Scientist: The target is a bacterial plasmid stabilization protein: MSKYKIFETNRFLDDLEDVGSNLRKKIYNKIQNYAYPQLKINPYYGQNIKKLINYDPPTWRYRIGDYRLFYEIEQKENIIYIIAIEIRHKAY

The starting antibody Fv is: VH: QVQLVQSGAEVKKPGASVKVSCKASGYTFTSSAINWMRQAPGQGLEWMGWIFQLKDAAKYADKFQGRVTFTLDTSISTAYMELSRLRSDDTAVYYCARDTRSGYIFVYWGQGTLVTVSS VL: DVVMTQSPLSLPVTLGQPASISCRSSQSLVDSDGITYLHWYLQKPGQSPQLLIYKVSNRASGVPDRFSGSGSGTDFTLKISRVEAEDVGVYYCMQGLKSPITFGQGTKLEIK

The two are predicted to dock like this:
Amino acid sequence: MSKYKIFETNRFLDDLEDVGSNLRKKIYNKIQNYAYPQLKINPYYGQNIKKLINYDPPTWRYRIGDYRLFYEIEQKENIIYIIAIEIRHKAY
Amino acid sequence: QVQLVQSGAEVKKPGASVKVSCKASGYTFTSSAINWMRQAPGQGLEWMGWIFQLKDAAKYADKFQGRVTFTLDTSISTAYMELSRLRSDDTAVYYCARDTRSGYIFVYWGQGTLVTVSS
Amino acid sequence: DVVMTQSPLSLPVTLGQPASISCRSSQSLVDSDGITYLHWYLQKPGQSPQLLIYKVSNRASGVPDRFSGSGSGTDFTLKISRVEAEDVGVYYCMQGLKSPITFGQGTKLEIK
Repeated sequence: MSKYKIFETNRFLDDLEDVGSNLRKKIYNKIQNYAYPQLKINPYYGQNIKKLINYDPPTWRYRIGDYRLFYEIEQKENIIYIIAIEIRHKAY
Repeated sequence: QVQLVQSGAEVKKPGASVKVSCKASGYTFTSSAINWMRQAPGQGLEWMGWIFQLKDAAKYADKFQGRVTFTLDTSISTAYMELSRLRSDDTAVYYCARDTRSGYIFVYWGQGTLVTVSS
Repeated sequence: DVVMTQSPLSLPVTLGQPASISCRSSQSLVDSDGITYLHWYLQKPGQSPQLLIYKVSNRASGVPDRFSGSGSGTDFTLKISRVEAEDVGVYYCMQGLKSPITFGQGTKLEIK
């Protein structure tokens, strides 16, 4: 079976540093345990995956709870570049 | 061919505002941010922050927080930097630059916009 | 903030001779991915900065192989094996590891 590799960009890592250390660890654990296993099998289609319209290069979003993980795919080498995370906090 | 074209030079009085545009030819959306830097005459480069369409967000260096606003008009592939309450030490060449999906590597730079603040 | 310190700040060089520029960071530029986010730019007179070297040692597109970068952790070097007239300008190192993004003070290279 073809498998993709995850490459976490410095932009994504900088995004994570903008949150508190406890929340950062919780978010990252969810990404590693739920998002990455699915993406490594098929990053194009599946539950919580959406291709964003009119993005160049083509960009996908994976939704996990209140988080949105954005990525690009390098088909030639089967690399998934994690380029950003959007973190929403419920507040009044 | 990717090119960043900035608006022309501006002369402003202290207390005014300036809005610099940065038009990106050759694309409509991107997974890379537009970063803004400035360079006072005879001085080095200073990072001001970025705007990132994908996150619908901007980040500002602490020095400029509260005085600078970045915006983006995706319909014309143009980023804007507006600096308010101008002082004479805001006189500089302002640059936009596009980074890469790996983050802060500034591959494409605009030609620069001279903003002169004088009474 | 990560402080970037260059030396020398002024570098007069005889045409055809080698040049070396040092850059030091106040903290390690190695990220958890094992990659070092140290980049070099050249600003030729009257021009915008242009990317020269990224991730310590990778030449940007169109950059001649007489330019090379090296270093690790907090100490980095840009070398020009044989200086040409077109190499005149101000060289900046930059850390791209974390915001706020910071540049060295610049090294002005000139032909003597």

Where do they meet?

Colleague: The site spans a helix bearing target N10, R11, D14, D15 and D18, strands bearing F7, F70, E72 and Y81, and a loop around Y55. Antibody residues carry a VH or VL label, and numbering is sequential along each chain. All structures and binding effects here are predicted, not measured.

Scientist: The starting design is our first parent. Would dropping VH T30N mean missing a better binder?

Colleague: No, it is predicted to bind about the same. Threonine only grazes target Y55 and D56, and asparagine grazes just D56, so little seems to be at stake. The parent stays.

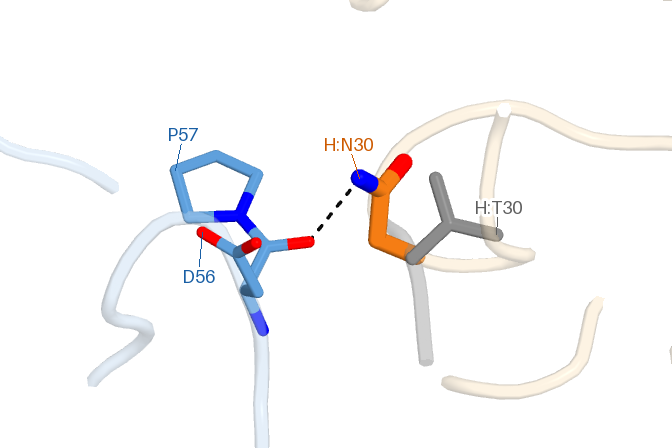
VH T30N near target D56 and P57, with the old side chain gray, the new one orange and target residues blue. Throughout, dashed lines are the polar contacts of just the one model drawn; some don't hold up in repeat predictions, and the text doesn't count them.

Scientist: What's the likely effect of VH A33G?

Colleague: A loss in binding is predicted. Alanine lightly touches target R11. The glycine variant cannot be placed reliably, so it is only a guess that removing the methyl loosens CDR-H1.

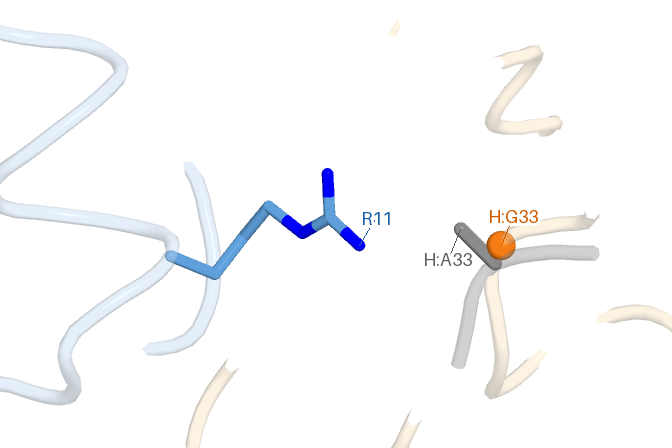
VH A33G with target R11.

Scientist: True or false: VH S32Y binds less tightly than the parent.

Colleague: True, by prediction. Serine makes no consistent target contact, and the tyrosine variant has no trustworthy binding geometry, so contacts don't explain the loss.

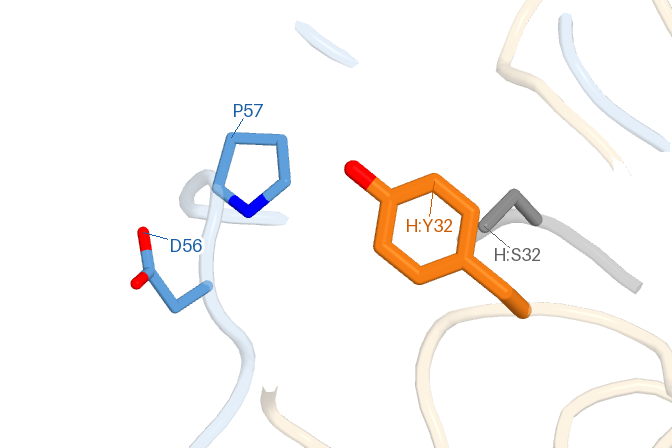
VH S32Y with target D56 and P57.

Scientist: How does VH D99N affect the thermodynamic favourability of binding?

Colleague: It is computed to go down sharply. This CDR-H3 aspartate forms a salt bridge with target R11, while the variant's placement is uncertain. Asparagine is similar in size but neutral, which suggests the charge is what matters.

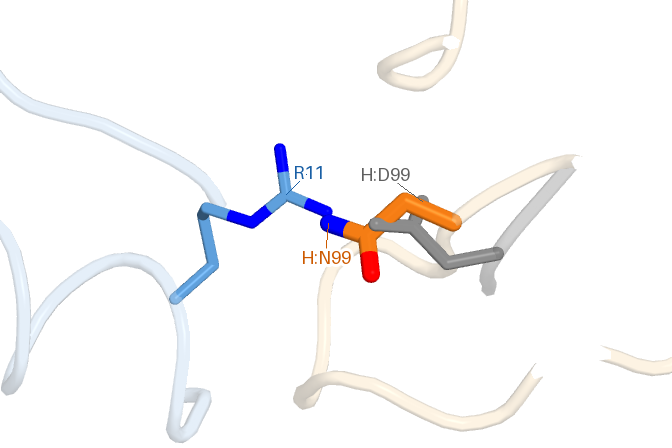
VH D99N overlaid on the parent's pose, with target R11.

Scientist: Does VL D33N make the association less stable?

Colleague: No, the modelled association becomes more stable. Aspartate in CDR-L1 only skims target F7 and E8, whereas asparagine rests against F7 and hydrogen-bonds to the E8 backbone. The amide supplies a donor that aspartate lacks, and may also ease repulsion from E8. This variant becomes the parent.

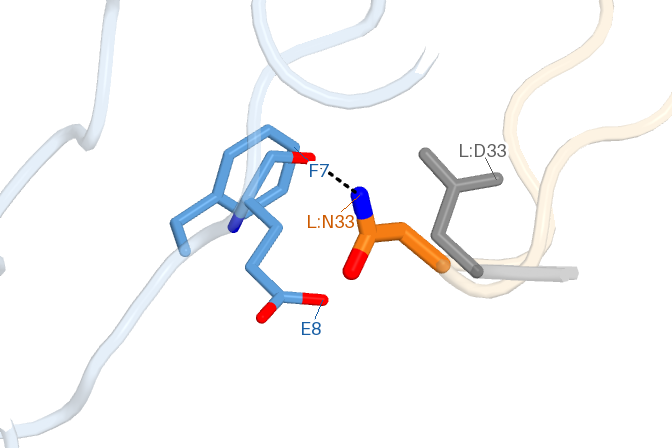
VL D33N with target F7 and E8.

Scientist: Is VH K55W worse at binding than this parent?

Colleague: Yes, it is predicted to be worse. The CDR-H2 lysine makes a salt bridge with target D15 and a hydrogen bond to the I85 backbone. Tryptophan instead lies against F70, A84, I85 and E86, and that packing apparently cannot repay the lost polar bonds.

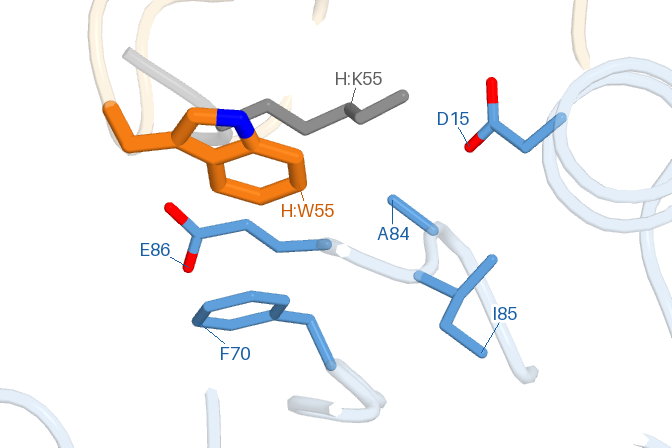
VH K55W with target D15, F70, A84, I85 and E86.

Scientist: I'm tempted to drop VH K59R. Would I miss a better binder?

Colleague: No, drop it; predicted binding declines. Lysine pairs with target D18, and arginine reaches both D14 and D18. Elsewhere, the VH T100 backbone gains a hydrogen bond to target R11, but VH K55 loses its bond to target I85. The larger group may disturb its neighbours, though the contacts don't settle it.

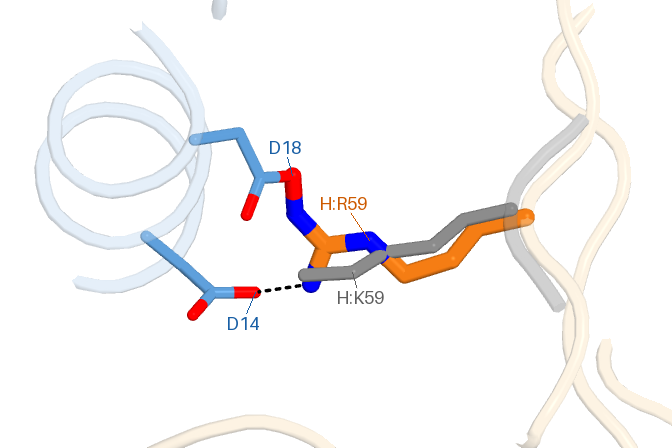
VH K59R with target D14 and D18.

Scientist: What's the likely effect of VH Y104S?

Colleague: It is predicted to weaken binding. Tyrosine hydrogen-bonds to target D14, while serine merely brushes target N10, and the VL L97 backbone loses its bond to N10. Serine is probably too short to fill this space beside the helix.

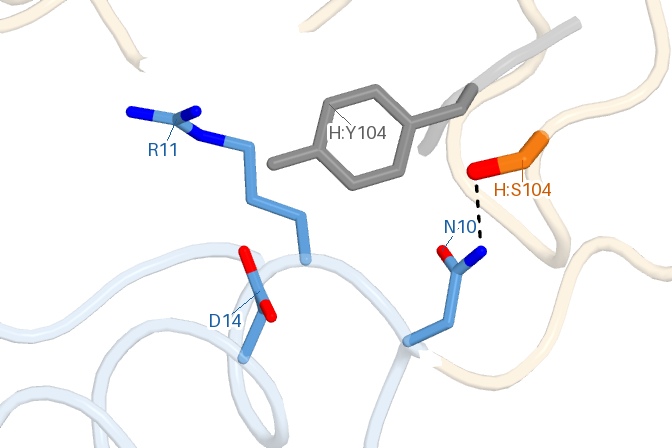
VH Y104S with target N10, R11 and D14.

Scientist: True or false: VH Y104F binds less tightly than the parent.

Colleague: False; computed binding is roughly equal. Phenylalanine gives up the hydrogen bond but sits against target D14. Together with the serine trial, this suggests the ring matters more than the hydroxyl. The parent keeps tyrosine.

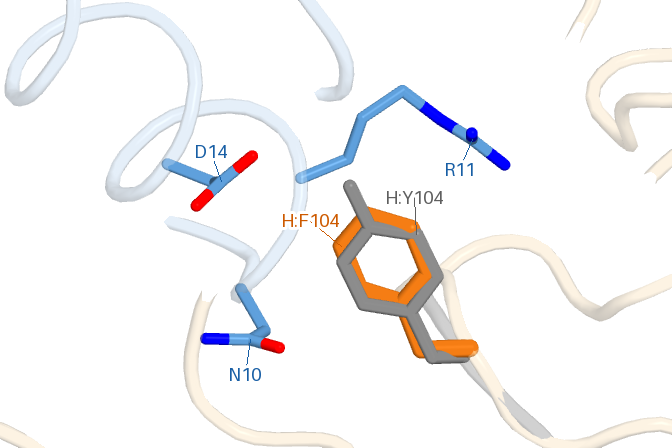
VH Y104F with target N10, R11 and D14.

Scientist: How is the favourability of binding affected by VH L54I?

Colleague: It is essentially unaffected in the prediction. Leucine nestles against target Y55, F70 and I83. Isoleucine keeps Y55 and F70, and a backbone hydrogen bond appears between VH S102 and target R11. This hydrophobic patch seems to accept either shape, and leucine stays.

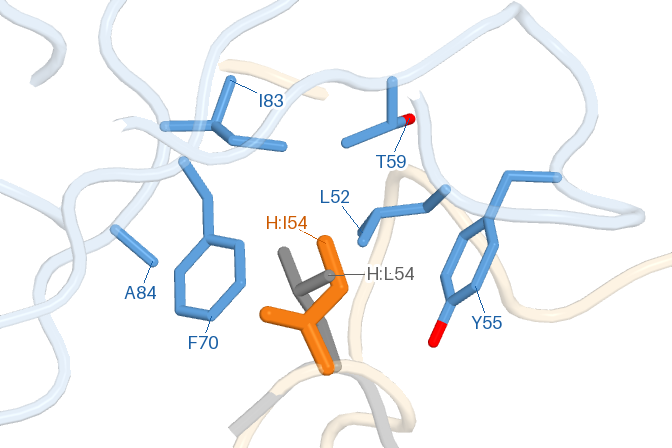
VH L54I with target Y55, F70, I83 and their neighbours.

Scientist: Does VL N33W make the association less stable?

Colleague: Yes, it is expected to be less stable. Asparagine's contact with target F7 and bond to the E8 backbone give way to a glancing touch on I6. The indole probably fits poorly, and a new bond from the VH T100 backbone to target R11 evidently doesn't compensate.

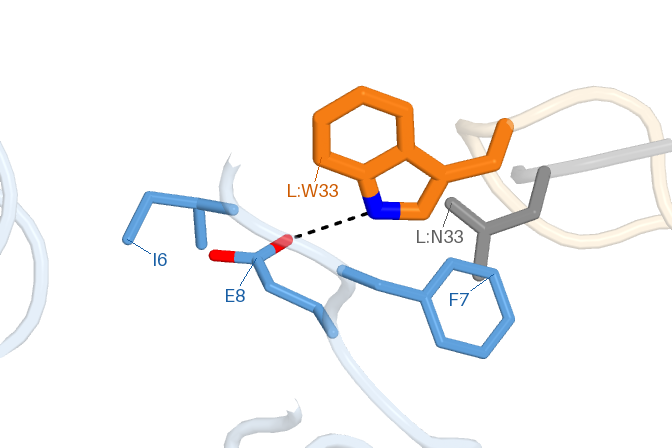
VL N33W with target I6, F7 and E8.

Scientist: Is VL N33E a worse binder than the parent?

Colleague: Yes, by prediction. Glutamate hardly reaches target F7 and loses the E8 backbone bond, although VH T100 again bonds to target R11. With aspartate, tryptophan and glutamate all trailing asparagine, this spot appears to prefer a compact, neutral donor.

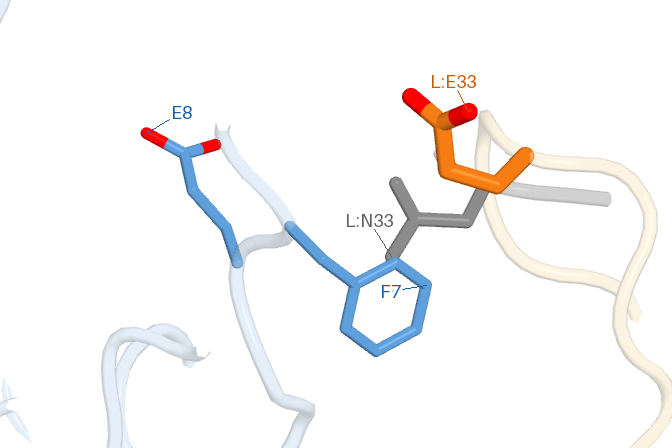
VL N33E with target F7 and E8.

Scientist: Would leaving VH N35F off the panel cost me a better binder?

Colleague: No, leave it off; modelled binding declines. Neither side chain steadily contacts the target. VH F52 gains contact with target A84 while VH K55 loses its bond to target I85, so the added bulk may act indirectly, by shifting CDR-H2.

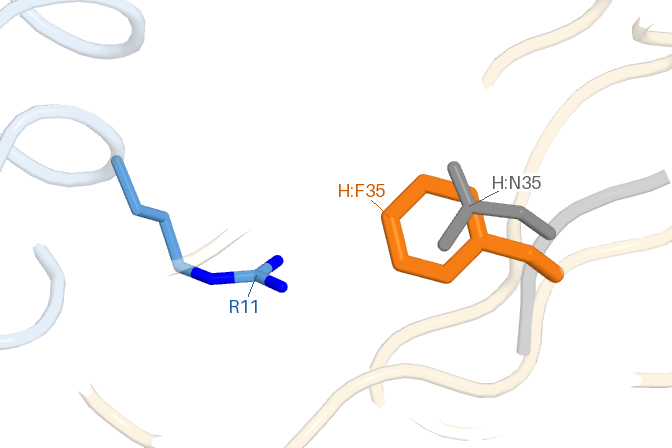
VH N35F with target R11.

Scientist: What should I expect from VH S31N?

Colleague: No real change is predicted. Both residues hydrogen-bond to target E72. Asparagine adds contact with target P57, and VH S102 gains a backbone bond to target R11, but VH F52 loses its packing against R11. These shifts may cancel, and serine stays.

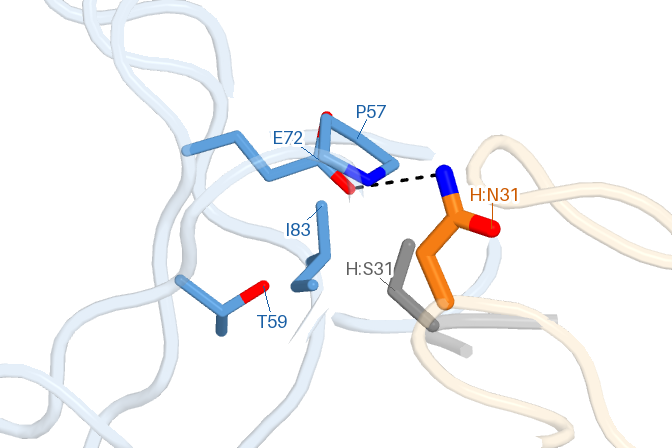
VH S31N with target P57, T59, E72 and I83.

Scientist: True or false: VH S102R binds less tightly than the parent.

Colleague: False; it is predicted to bind more tightly. Serine offers a backbone-to-backbone hydrogen bond with target N10. Arginine keeps it, adds another with R11, lies along T9 and Y81, and forms a salt bridge with E72. Its long chain and charged tip seem to suit an aromatic surface beside an acid.

Next door, VH R101 trades target Y81 for P57 and gains hydrogen bonds to T59 and R11, so some benefit may come from CDR-H3 resettling. This becomes the parent.

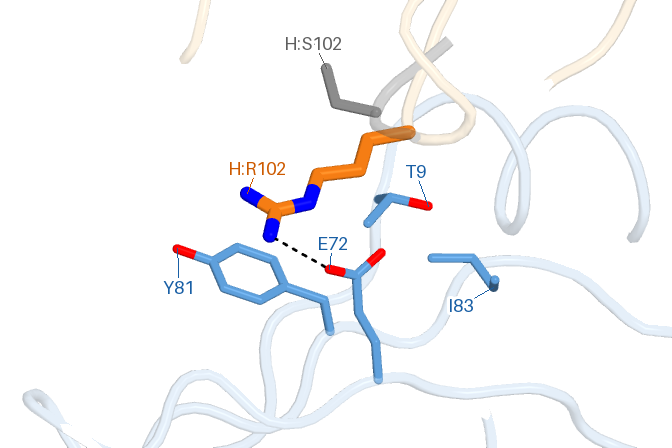
VH S102R with target T9, E72, Y81 and I83.

Scientist: What does VL Y37L do to the favourability of binding?

Colleague: It is computed to stay about level. Tyrosine and leucine both lean on target N10, so this contact apparently needs no aromatic ring. Tyrosine is retained.

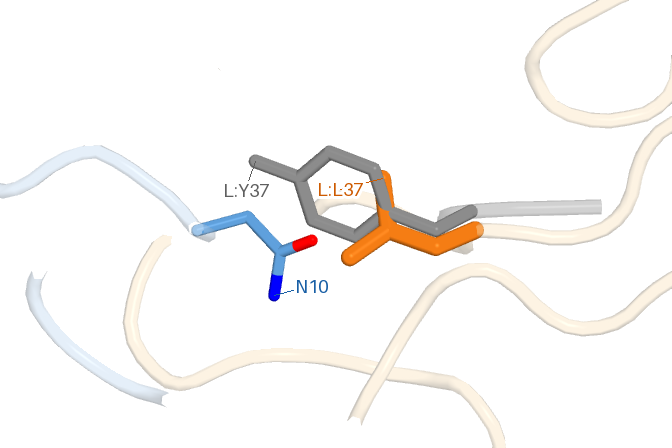
VL Y37L with target N10.

Scientist: Does VH S32Y, made on the current parent, destabilize the association?

Colleague: No, the predicted association becomes more stable, and the mutation is kept. Where serine has no lasting contact, tyrosine settles against target P57, as aromatic rings often do with proline. The backbones of VH R102 and VH Y104 also gain hydrogen bonds to target T9 and N10, respectively.

The same mutation fares worse on the starting design. VL D33N and VH S102R may steady an arrangement that accommodates the ring, but these trials don't separate their roles.

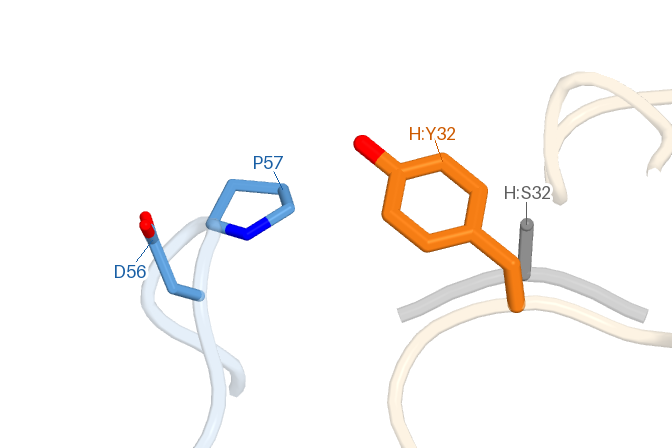
VH S32Y on the current parent, with target D56 and P57.

Scientist: Which design is best overall?

Colleague: The one combining VL D33N, VH S102R and VH S32Y, predicted to bind far better than the start: VH: QVQLVQSGAEVKKPGASVKVSCKASGYTFTSYAINWMRQAPGQGLEWMGWIFQLKDAAKYADKFQGRVTFTLDTSISTAYMELSRLRSDDTAVYYCARDTRRGYIFVYWGQGTLVTVSS VL: DVVMTQSPLSLPVTLGQPASISCRSSQSLVDSNGITYLHWYLQKPGQSPQLLIYKVSNRASGVPDRFSGSGSGTDFTLKISRVEAEDVGVYYCMQGLKSPITFGQGTKLEIK

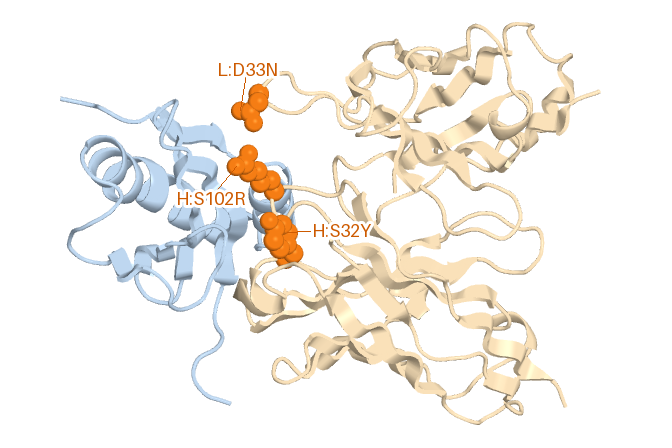
The final complex, with the target pale blue, the binder pale orange and side chains that differ from the start as orange spheres.

Scientist: So what does this target want from a binder?

Colleague: The predictions favour matched charges: aspartate at VH 99 for target R11, lysines at VH 55 and VH 59 for target D15 and D18, and arginine at VH 102, joining VH R101 at target E72. They also favour asparagine at VL 33 for the target E8 backbone.

For packing, they favour an aromatic ring at VH 104 beside target D14, and leucine or isoleucine at VH 54 against target Y55 and F70. Tyrosine at VH 32 suits target P57, with the other two mutations present. VH 30, VH 31 and VL 37 tolerate the replacements tried.

They argue against neutralizing VH D99, shrinking VH A33 to glycine or VH Y104 to serine, and putting an acid or tryptophan at VL 33. Bulky rings at VH 35 or VH 55 and arginine at VH 59 are also disfavoured, even though each brings new contacts.